# Recognition of Q10081 by an antibody Fv

The target was the protein with UniProt accession Q10081: MSNLEFVYKYFNSLDVKELYDIYLLRTNVFVVEQKCAYPEVDEIDLKCGHLMLRNANGKLVAYARLIPEQQQTVRIGRVVVDPDERKNGYGRKLMLQALETSKQEFSSSKTFVLSSQEYAQPLYRSVGFKKCSDAYLEDGIPHVEMRLEL

The starting Fv, numbered sequentially along each chain, was: VH: QVQLVQSGAEVKKPGSSVKVSCKASGYTFTDYYMHWVRQAPGQGLEWIGEIDPSDSYTDYNQKFKGRATITADKSTSTAYMELSSLRSEDTAVYYCAREWEELWMVPFDYWGQGTLVTVSS VL: QIQLTQSPSSLSASVGDRVTITCSASQSISYMYWYQQKPGKAPKAWIYGASSLESGVPSRFSGSGSGTDYTLTISSLQPEDFATYYCQQYSSYPLTFGGGTKVEIK

In silico complex, binder last:
């Protein structure tokens, strides 16, 4: 049996340790590892849901944010797995839970979207997302829009 | 154990076509993208294109679009790459390679043994 | 498309030497990947991300770098390390490889 725990909270329900863990994980991967010199913390964080995956020791091993948009759409962003916890399938588990949590929390949601760097497409393909745009630059880095319809 | 077994070497004339096969075993064929990469003698590696075996979605290096056709047969777990209007510069070893789904891993975790295609002018 | 320039194209070194191979991208990328290829064989996955080793890769191998400039280092060259090493990017289609660096024993 898995000793994994998913925790979902809207921003104002996060405690300070949860927020610390989220920003540590996001900055270590997106800023430090990927060398993206762009503001990682943004205003969207204040207005979205935060999905956390913790292991049996309480370590935050994976994270995504769920952003409700118009037209029954949820955007999944900031998808990240702790560097030391890779190769455990946590990315796929996180994405499957993101879809399930979105259906529960945004009951009219029918469309899921994300902006993917090219190397990350294989993960999103594995849970049913398909590329739906040509490449575009986001903060100077090539991305594609990907979409899943229920 | 994952294996990708390719068809044997071929000798072709300019203007003809070649179809190379890649039979997959040891995993669920439709769960992973398959890629085709070639290597001319004494040269580096060149990406040809990719296929999603589950729905036959393909994408190609623009250099080969119009000449390369990548297909997959789910019932035999076999991917194919056909290259038409062959030229002498198409002489190369052609590889199939499986795409890995886990983030932060080397994208092509398993490769076929390679198929030498010789185009003699 | 993103061009990857490997340097040197070949090198000769003695067993025990420290060897460094570079790969420069024509634009910034998130991750560099490395393959080892021995004569007559298909490439093998070797280093992923900037610095992570594939299973079974000896600890004498290391990767580093970010942005446009990446390196593969062998701290103490062994006879079985003679091969051609290729870098690869998956930041932009078409996927591209470096021209390769052939490592030979002196």
């Amino acid at each position: 049996m898995s000793n994994l725990e998913f925790v979902y909270k809207y921003f104002n329900s996060l405690d300070v340790k949860e927020l610390y863990d989220i920003y540590l994980l996001r900055t270590n991967v997106f800023v430090v590892e990927q060398k993206c010199a762009y503001p990682e913390v943004d205003e969207i964080d204040l207005k979205c849901g935060h999905l956390m995956l913790r292991n049996a020791n309480g370590k935050l091993v994976a994270y995504a944010r769920l952003i409700p948009e118009q037209q029954q759409t949820v955007r999944i962003g900031r998808v990240v797995v702790d560097p030391d916890e890779r190769k455990n399938g946590y990315g796929r588990k996180l994405m499957l839970q993101a879809l399930e949590t979105s259906k529960q929390e945004f009951s009219s949601s029918k469309t899921f979207v994300l902006s993917s760097q090219e190397y990350a497409q294989p993960l999103y393909r594995s849970v049913g997302f398909k590329k739906c745009s040509d490449a575009y630059l986001e903060d100077g880095i090539p991305h594609v829009e990907m979409r899943l319809e229920l | 154990q994952v294996q990708l077994v390719q068809s044997g070497a071929e000798v072709k004339k300019p203007g003809s076509s070649v179809k190379v096969s890649c039979k997959a075993s040891g995993y669920t064929f439709t769960d992973y993208y398959m890629h085709w990469v070639r290597q001319a003698p004494g040269q580096g590696l060149e990406w040809i294109g990719e296929i999603d075996p589950s729905d036959s979605y393909t994408d190609y290096n623009q250099k080969f679009k119009g000449r390369a056709t990548i297909t997959a047969d789910k019932s035999t777990s076999t991917a194919y790459m056909e290259l038409s209007s062959l030229r002498s510069e198409d002489t190369a070893v052609y590889y199939c390679a499986r795409e890995w789904e886990e983030l932060w891993m080397v994208p092509f975790d398993y490769w076929g043994q390679g198929t030498l295609v010789t185009v003699s002018s | 498309q993103i061009q990857l320039t490997q340097s040197p194209s070949s090198l000769s070194a003695s067993v025990g030497d420290r060897v460094t191979i570079t790969c420069s991208a024509s634009q910034s990328i998130s991750y560099m990947y490395w393959y080892q290829q021995k004569p007559g064989k298909a490439p093998k996955a070797w280093i992923y991300g900037a610095s992570s080793l594939e299973s079974g890769v000896p600890s004498r191998f290391s990767g580093s770098g970010s942005g446009t400039d990446y390196t593969l280092t062998i701290s103490s060259l062994q006879p079985e390390d003679f091969a051609t090493y290729y870098c690869q990017q998956y930041s932009s289609y078409p996927l591209t490889f470096g021209g390769g660096t052939k490592v030979e024993i002196k």

All structures and binding outcomes described here were computed predictions, not measurements.

## Heavy-chain CDR-H3 beside target Val81

The first variant, heavy-chain W104Y + light-chain S91T, was predicted to enhance binding greatly and became the working design. Heavy-chain Trp104 had rested against target Val80, Val81 and Arg86. The smaller tyrosine exchanged Val80 for Tyr119 and hydrogen-bonded to the Val81 backbone, suggesting that this site suited a ring with a polar tip. Light-chain Thr91 settled against target Pro142, which the serine had only grazed, and light-chain Glu54 gained a salt bridge to target Lys87. Neither edit could be credited alone.

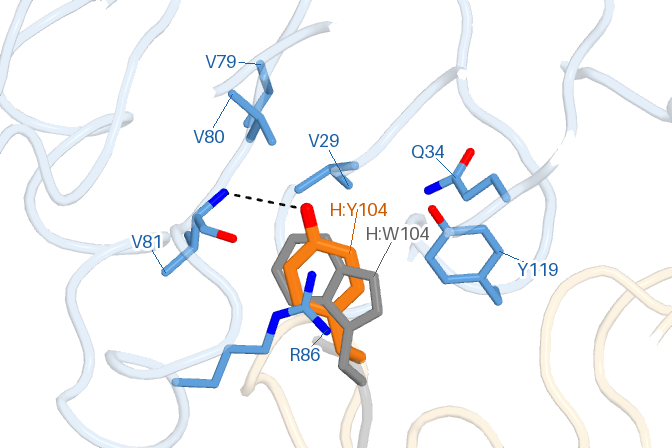
Heavy-chain W104Y near target Val80, Val81, Arg86 and Tyr119, with the old side chain gray, the new one orange and target residues blue. These views use one predicted model apiece and draw its polar contacts as dashes; the text goes by what most predictions agree on, which may be fewer bonds.

## CDR-H2 and CDR-L2

The predicted effect of heavy-chain E50Y + Y57F + light-chain S55Q was much weaker binding, and the variant was set aside. Each edit removed a polar interaction: heavy-chain Glu50's salt bridge to target Arg125, heavy-chain Tyr57's hydrogen bond to target Lys131, and light-chain Ser55's hydrogen bond to target Lys87. Salt bridges from heavy-chain Asp55 and Glu99 also disappeared. New hydrogen bonds elsewhere apparently could not compensate for depriving these basic residues of their partners.

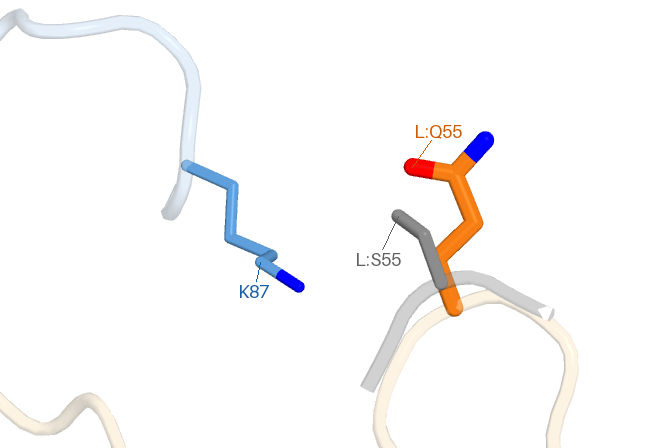
Light-chain S55Q beside target Lys87.

The binder with light-chain S52E was comparable to the working design in predicted affinity and was not kept. The serine had made no steady contact, and the glutamate lay near the like charge of target Asp84, at no evident cost. Heavy-chain Asp52 meanwhile switched its salt bridge from target Lys130 to Arg125.

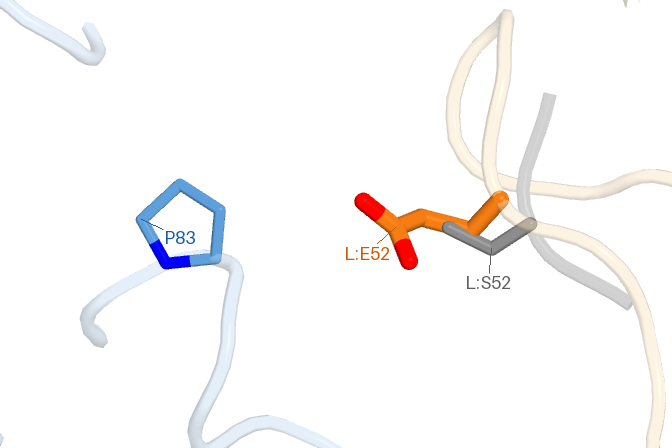
Light-chain S52E near target Pro83.

## The heavy chain at target Lys87 and Lys130

With heavy-chain W100G + M105D, modelled affinity rose, and both edits were carried forward. Heavy-chain Met105 had lain against target Arg86 and Lys87. The aspartate stayed against Lys87 and added a salt bridge to it. Heavy-chain position 100 only brushed target Pro122, whether as tryptophan or glycine. Charge pairing was a plausible source of the gain, although glycine might also have relaxed the loop.

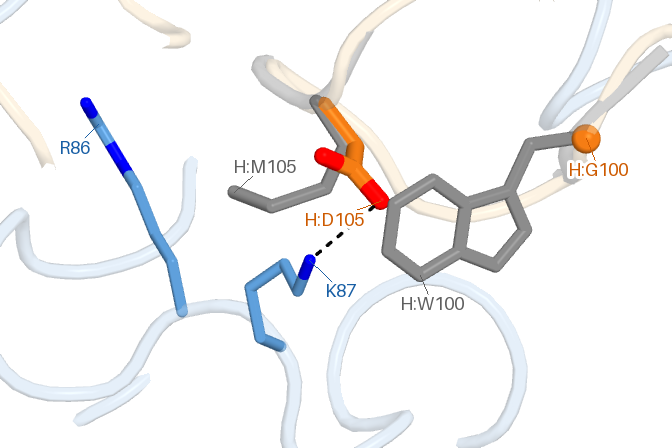
Heavy-chain W100G + M105D with target Arg86 and Lys87.

Heavy-chain D55L was predicted to reduce binding and was dropped. Leucine still touched target Lys130 but could not form the aspartate's salt bridge. Because this edit stood alone, it suggested that the site needed a complementary charge more than a nonpolar contact.

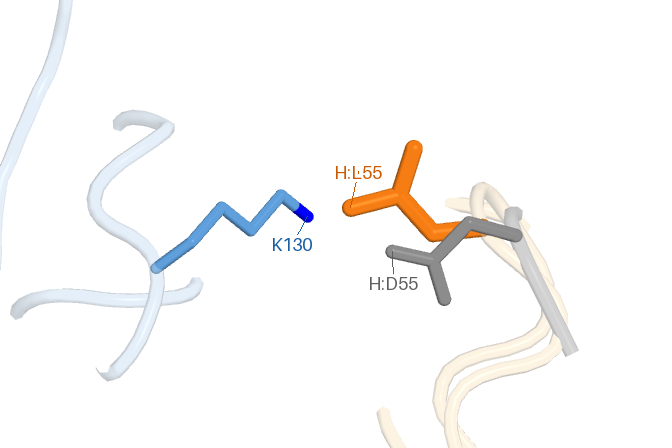
Heavy-chain D55L beside target Lys130.

## Around target Leu123 and Arg125

The computed effect of heavy-chain Y33W + L103F was far weaker binding, so the working design stood. Heavy-chain Trp33 leaned on target Arg125 as the tyrosine had. Heavy-chain Phe103 kept the leucine's contacts with target Ala120 and Leu123 and also reached Val79 and Tyr124. However, neighboring heavy-chain Glu102 lost its packing against target Lys87 and its hydrogen bond to the Gly89 backbone. The loop may have shifted, but the contacts did not clearly explain so large a loss.

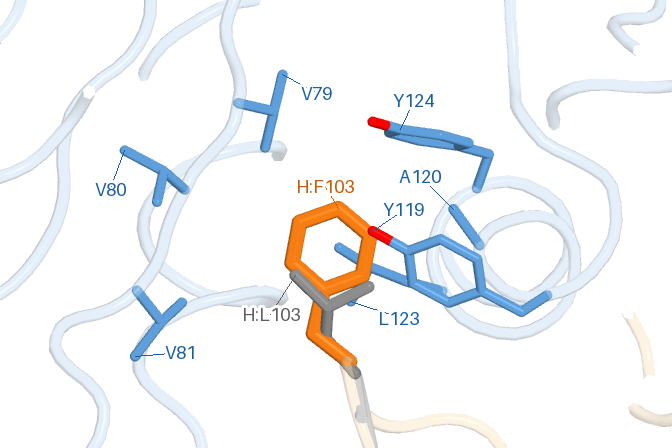
Heavy-chain L103F among target Val79, Ala120, Leu123 and Tyr124.

The binder with heavy-chain Y33W + E101Y + light-chain S28Y was predicted to be stronger than the working design and replaced it. Heavy-chain Trp33 again preserved the contact with target Arg125. Heavy-chain Tyr101 gave up the glutamate's salt bridge to target Arg92 but lay across Arg92, Pro122 and Ser126. Light-chain Ser28 had lacked a steady partner, whereas the tyrosine touched target Gln34 and Ile141 and hydrogen-bonded to the Gln34 backbone. Broader aromatic coverage probably helped, though no single edit was isolated.

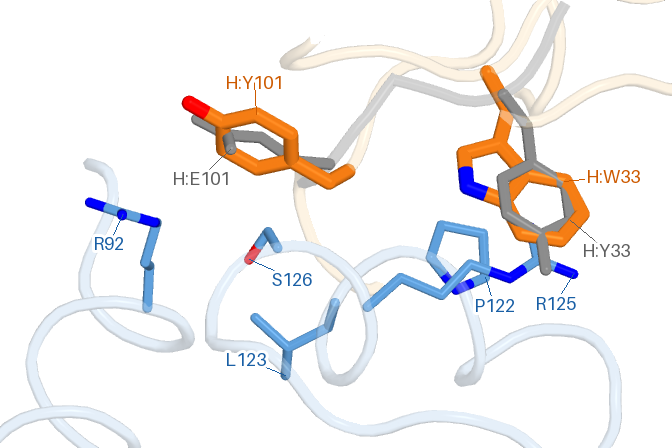
Heavy-chain Y33W + E101Y with target Arg92, Pro122, Arg125 and Ser126.

With heavy-chain L103F + light-chain S30T + S52E, predicted affinity fell slightly, and the variant was not adopted. Heavy-chain Phe103 added target Val79 and Val81 to the leucine's contacts. Light-chain Thr30 kept the serine's hydrogen bond to target Gln117 but touched Gln34 instead of Tyr119, while light-chain Glu52 found no lasting partner. The salt bridge from heavy-chain Glu99 to target Arg125 was lost, perhaps offsetting the extra packing.

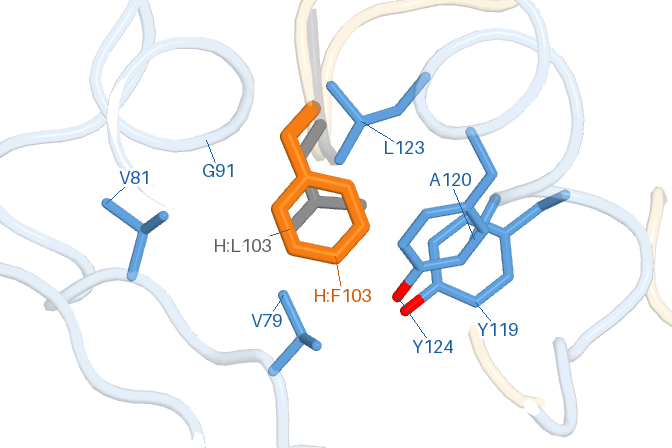
Heavy-chain L103F among target Val79, Val81, Ala120 and Leu123.

## CDR-H1, CDR-L1 and the nonpolar site under CDR-H3

Heavy-chain D31S was predicted to leave binding essentially unchanged and was not retained. Neither side chain engaged the target consistently, which fitted a position outside the working interface.

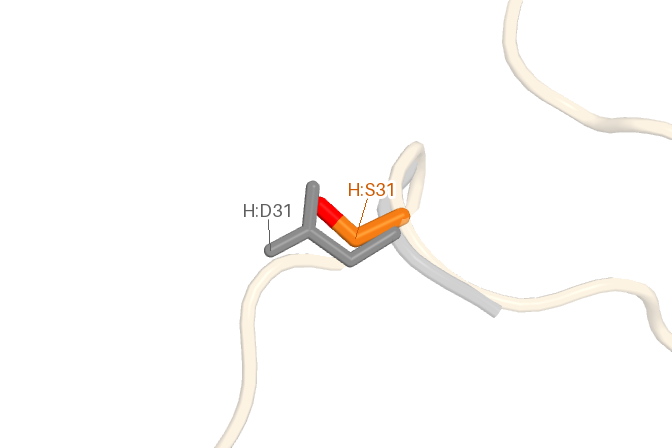
Heavy-chain D31S, with no target residue close enough to be drawn.

The expected effect of heavy-chain L103W was weaker binding, so the leucine stayed. Tryptophan reached target Val79 as well as Ala120 and Leu123, but its neighbors lost ground. Heavy-chain Glu102 released the backbone of target Asn88, and heavy-chain Tyr104 left target Tyr119. The indole was probably too bulky to fit without disturbing the loop.

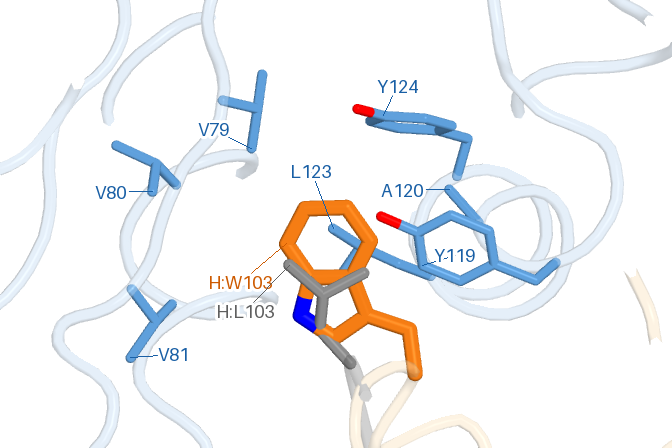
Heavy-chain L103W among target Val79, Tyr119, Ala120 and Leu123.

The binder with heavy-chain D31S + light-chain S30T was modelled as weaker than the working design and was discarded. Heavy-chain position 31 remained unengaged. Light-chain Thr30 kept the serine's contacts with target Gln117 and Tyr119 and added Gln34. As in the earlier Thr30 variant, target Arg125 lost its salt bridge to heavy-chain Glu99, this time pairing with heavy-chain Asp52 and Asp55. Since D31S alone had been neutral, the threonine was the likelier cause, though its link to that rearrangement was unclear.

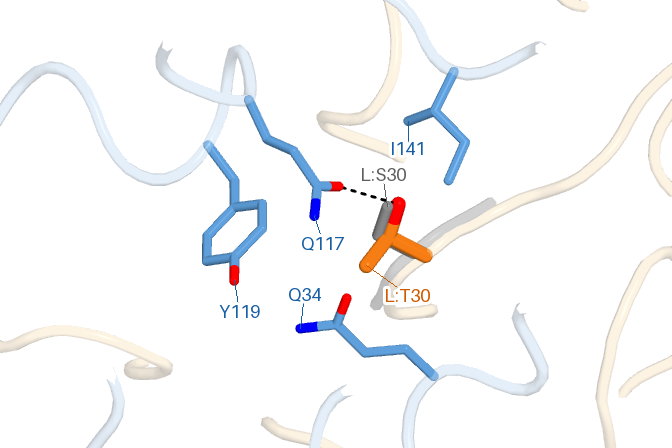
Light-chain S30T with target Gln34, Gln117 and Tyr119.

With heavy-chain Y57S + L103F, computed affinity rose, and this variant became the working design. Heavy-chain Ser57 gave up the tyrosine's hydrogen bond to target Lys131. Heavy-chain Phe103 extended beyond target Ala120 and Leu123 to Val79, Val81 and Gly91, and the salt bridge from heavy-chain Glu99 survived. The ring plausibly filled this nonpolar site better than leucine. Yet L103F had also appeared in less favorable variants, so any benefit seemed to depend on the surrounding residues, and Y57S may have contributed.

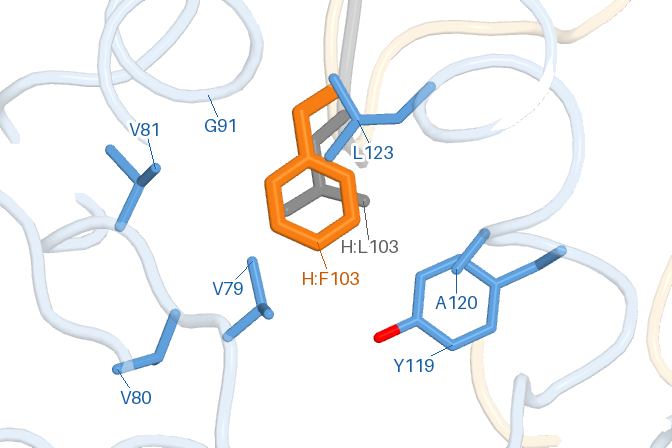
Heavy-chain L103F among target Val79, Val81, Gly91, Ala120 and Leu123.

Heavy-chain F103I + light-chain Y28M was predicted to reduce binding and was rejected. Heavy-chain Ile103 touched only target Tyr119 and Leu123, leaving most of the phenylalanine's site uncovered. Light-chain Met28 met target Lys35 but lost the tyrosine's hydrogen bond to the Gln34 backbone and its contacts with Cys36 and Ile141. The removal of either ring could have accounted for the decline.

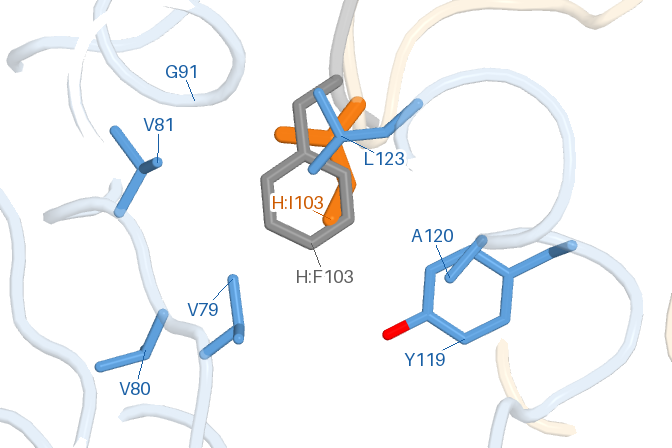
Heavy-chain F103I among target Val79, Val81, Tyr119 and Leu123.

Light-chain S30H made predicted binding neither clearly stronger nor weaker, and the serine was kept. Histidine retained the hydrogen bond to target Gln117, added hydrogen bonding to Gln34, and lay against Gln34 and Ile141 instead of Tyr119. Meanwhile, light-chain Tyr28 lost target Ile141, and heavy-chain Glu50 lost its salt bridge to target Arg125. The gains and losses may have cancelled.

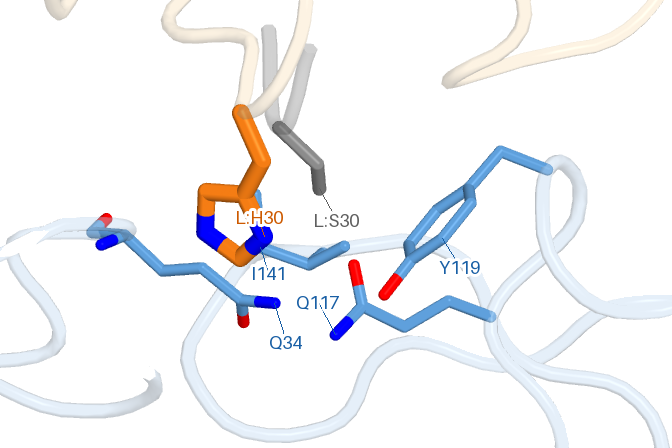
Light-chain S30H with target Gln34, Gln117, Tyr119 and Ile141.

## The whole interface

The best design carried heavy-chain Y33W + Y57S + W100G + E101Y + L103F + W104Y + M105D and light-chain S28Y + S91T. It was predicted to bind far better than the starting Fv, with a confidently modelled interface.

Its sequence was: VH: QVQLVQSGAEVKKPGSSVKVSCKASGYTFTDYWMHWVRQAPGQGLEWIGEIDPSDSSTDYNQKFKGRATITADKSTSTAYMELSSLRSEDTAVYYCAREGYEFYDVPFDYWGQGTLVTVSS VL: QIQLTQSPSSLSASVGDRVTITCSASQYISYMYWYQQKPGKAPKAWIYGASSLESGVPSRFSGSGSGTDYTLTISSLQPEDFATYYCQQYTSYPLTFGGGTKVEIK

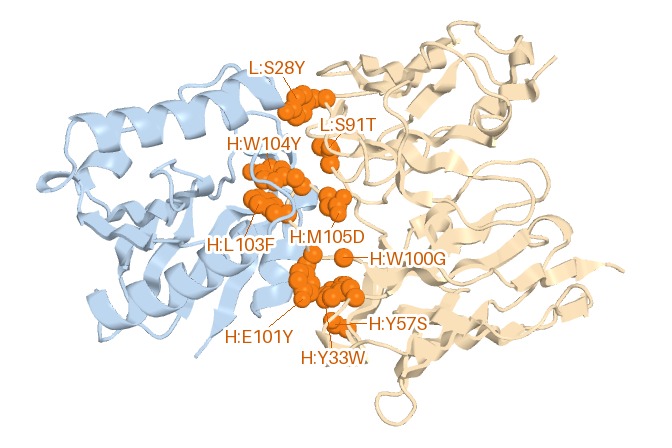
The final complex, with the target pale blue, the binder pale orange and side chains that differ from the start as orange spheres.

The predictions favored an aromatic CDR-H3 center flanked by acidic partners for the target's basic residues. Heavy-chain Phe103 covered the nonpolar site around target Val79 and Leu123, heavy-chain Tyr104 hydrogen-bonded to the backbone of target Val81, and heavy-chain Tyr101 spanned target Arg92 and Pro122. Among the acids, heavy-chain Glu50 and Glu99 paired with target Arg125, heavy-chain Asp52 and Asp55 with target Lys130, and heavy-chain Asp105 and light-chain Glu54 with target Lys87. Light-chain Tyr28, Tyr31, Tyr90 and Tyr93 supplied packing and hydrogen bonds around target Gln34, Glu118, Tyr119 and Arg125.

The predictions disfavored leucine at heavy-chain 55, tryptophan at heavy-chain 103, probably threonine at light-chain 30, and the joint loss of the rings at heavy-chain 103 and light-chain 28. Every variant that broke the salt bridge from heavy-chain Glu99 to target Arg125 also fared worse, even when it gained contacts elsewhere.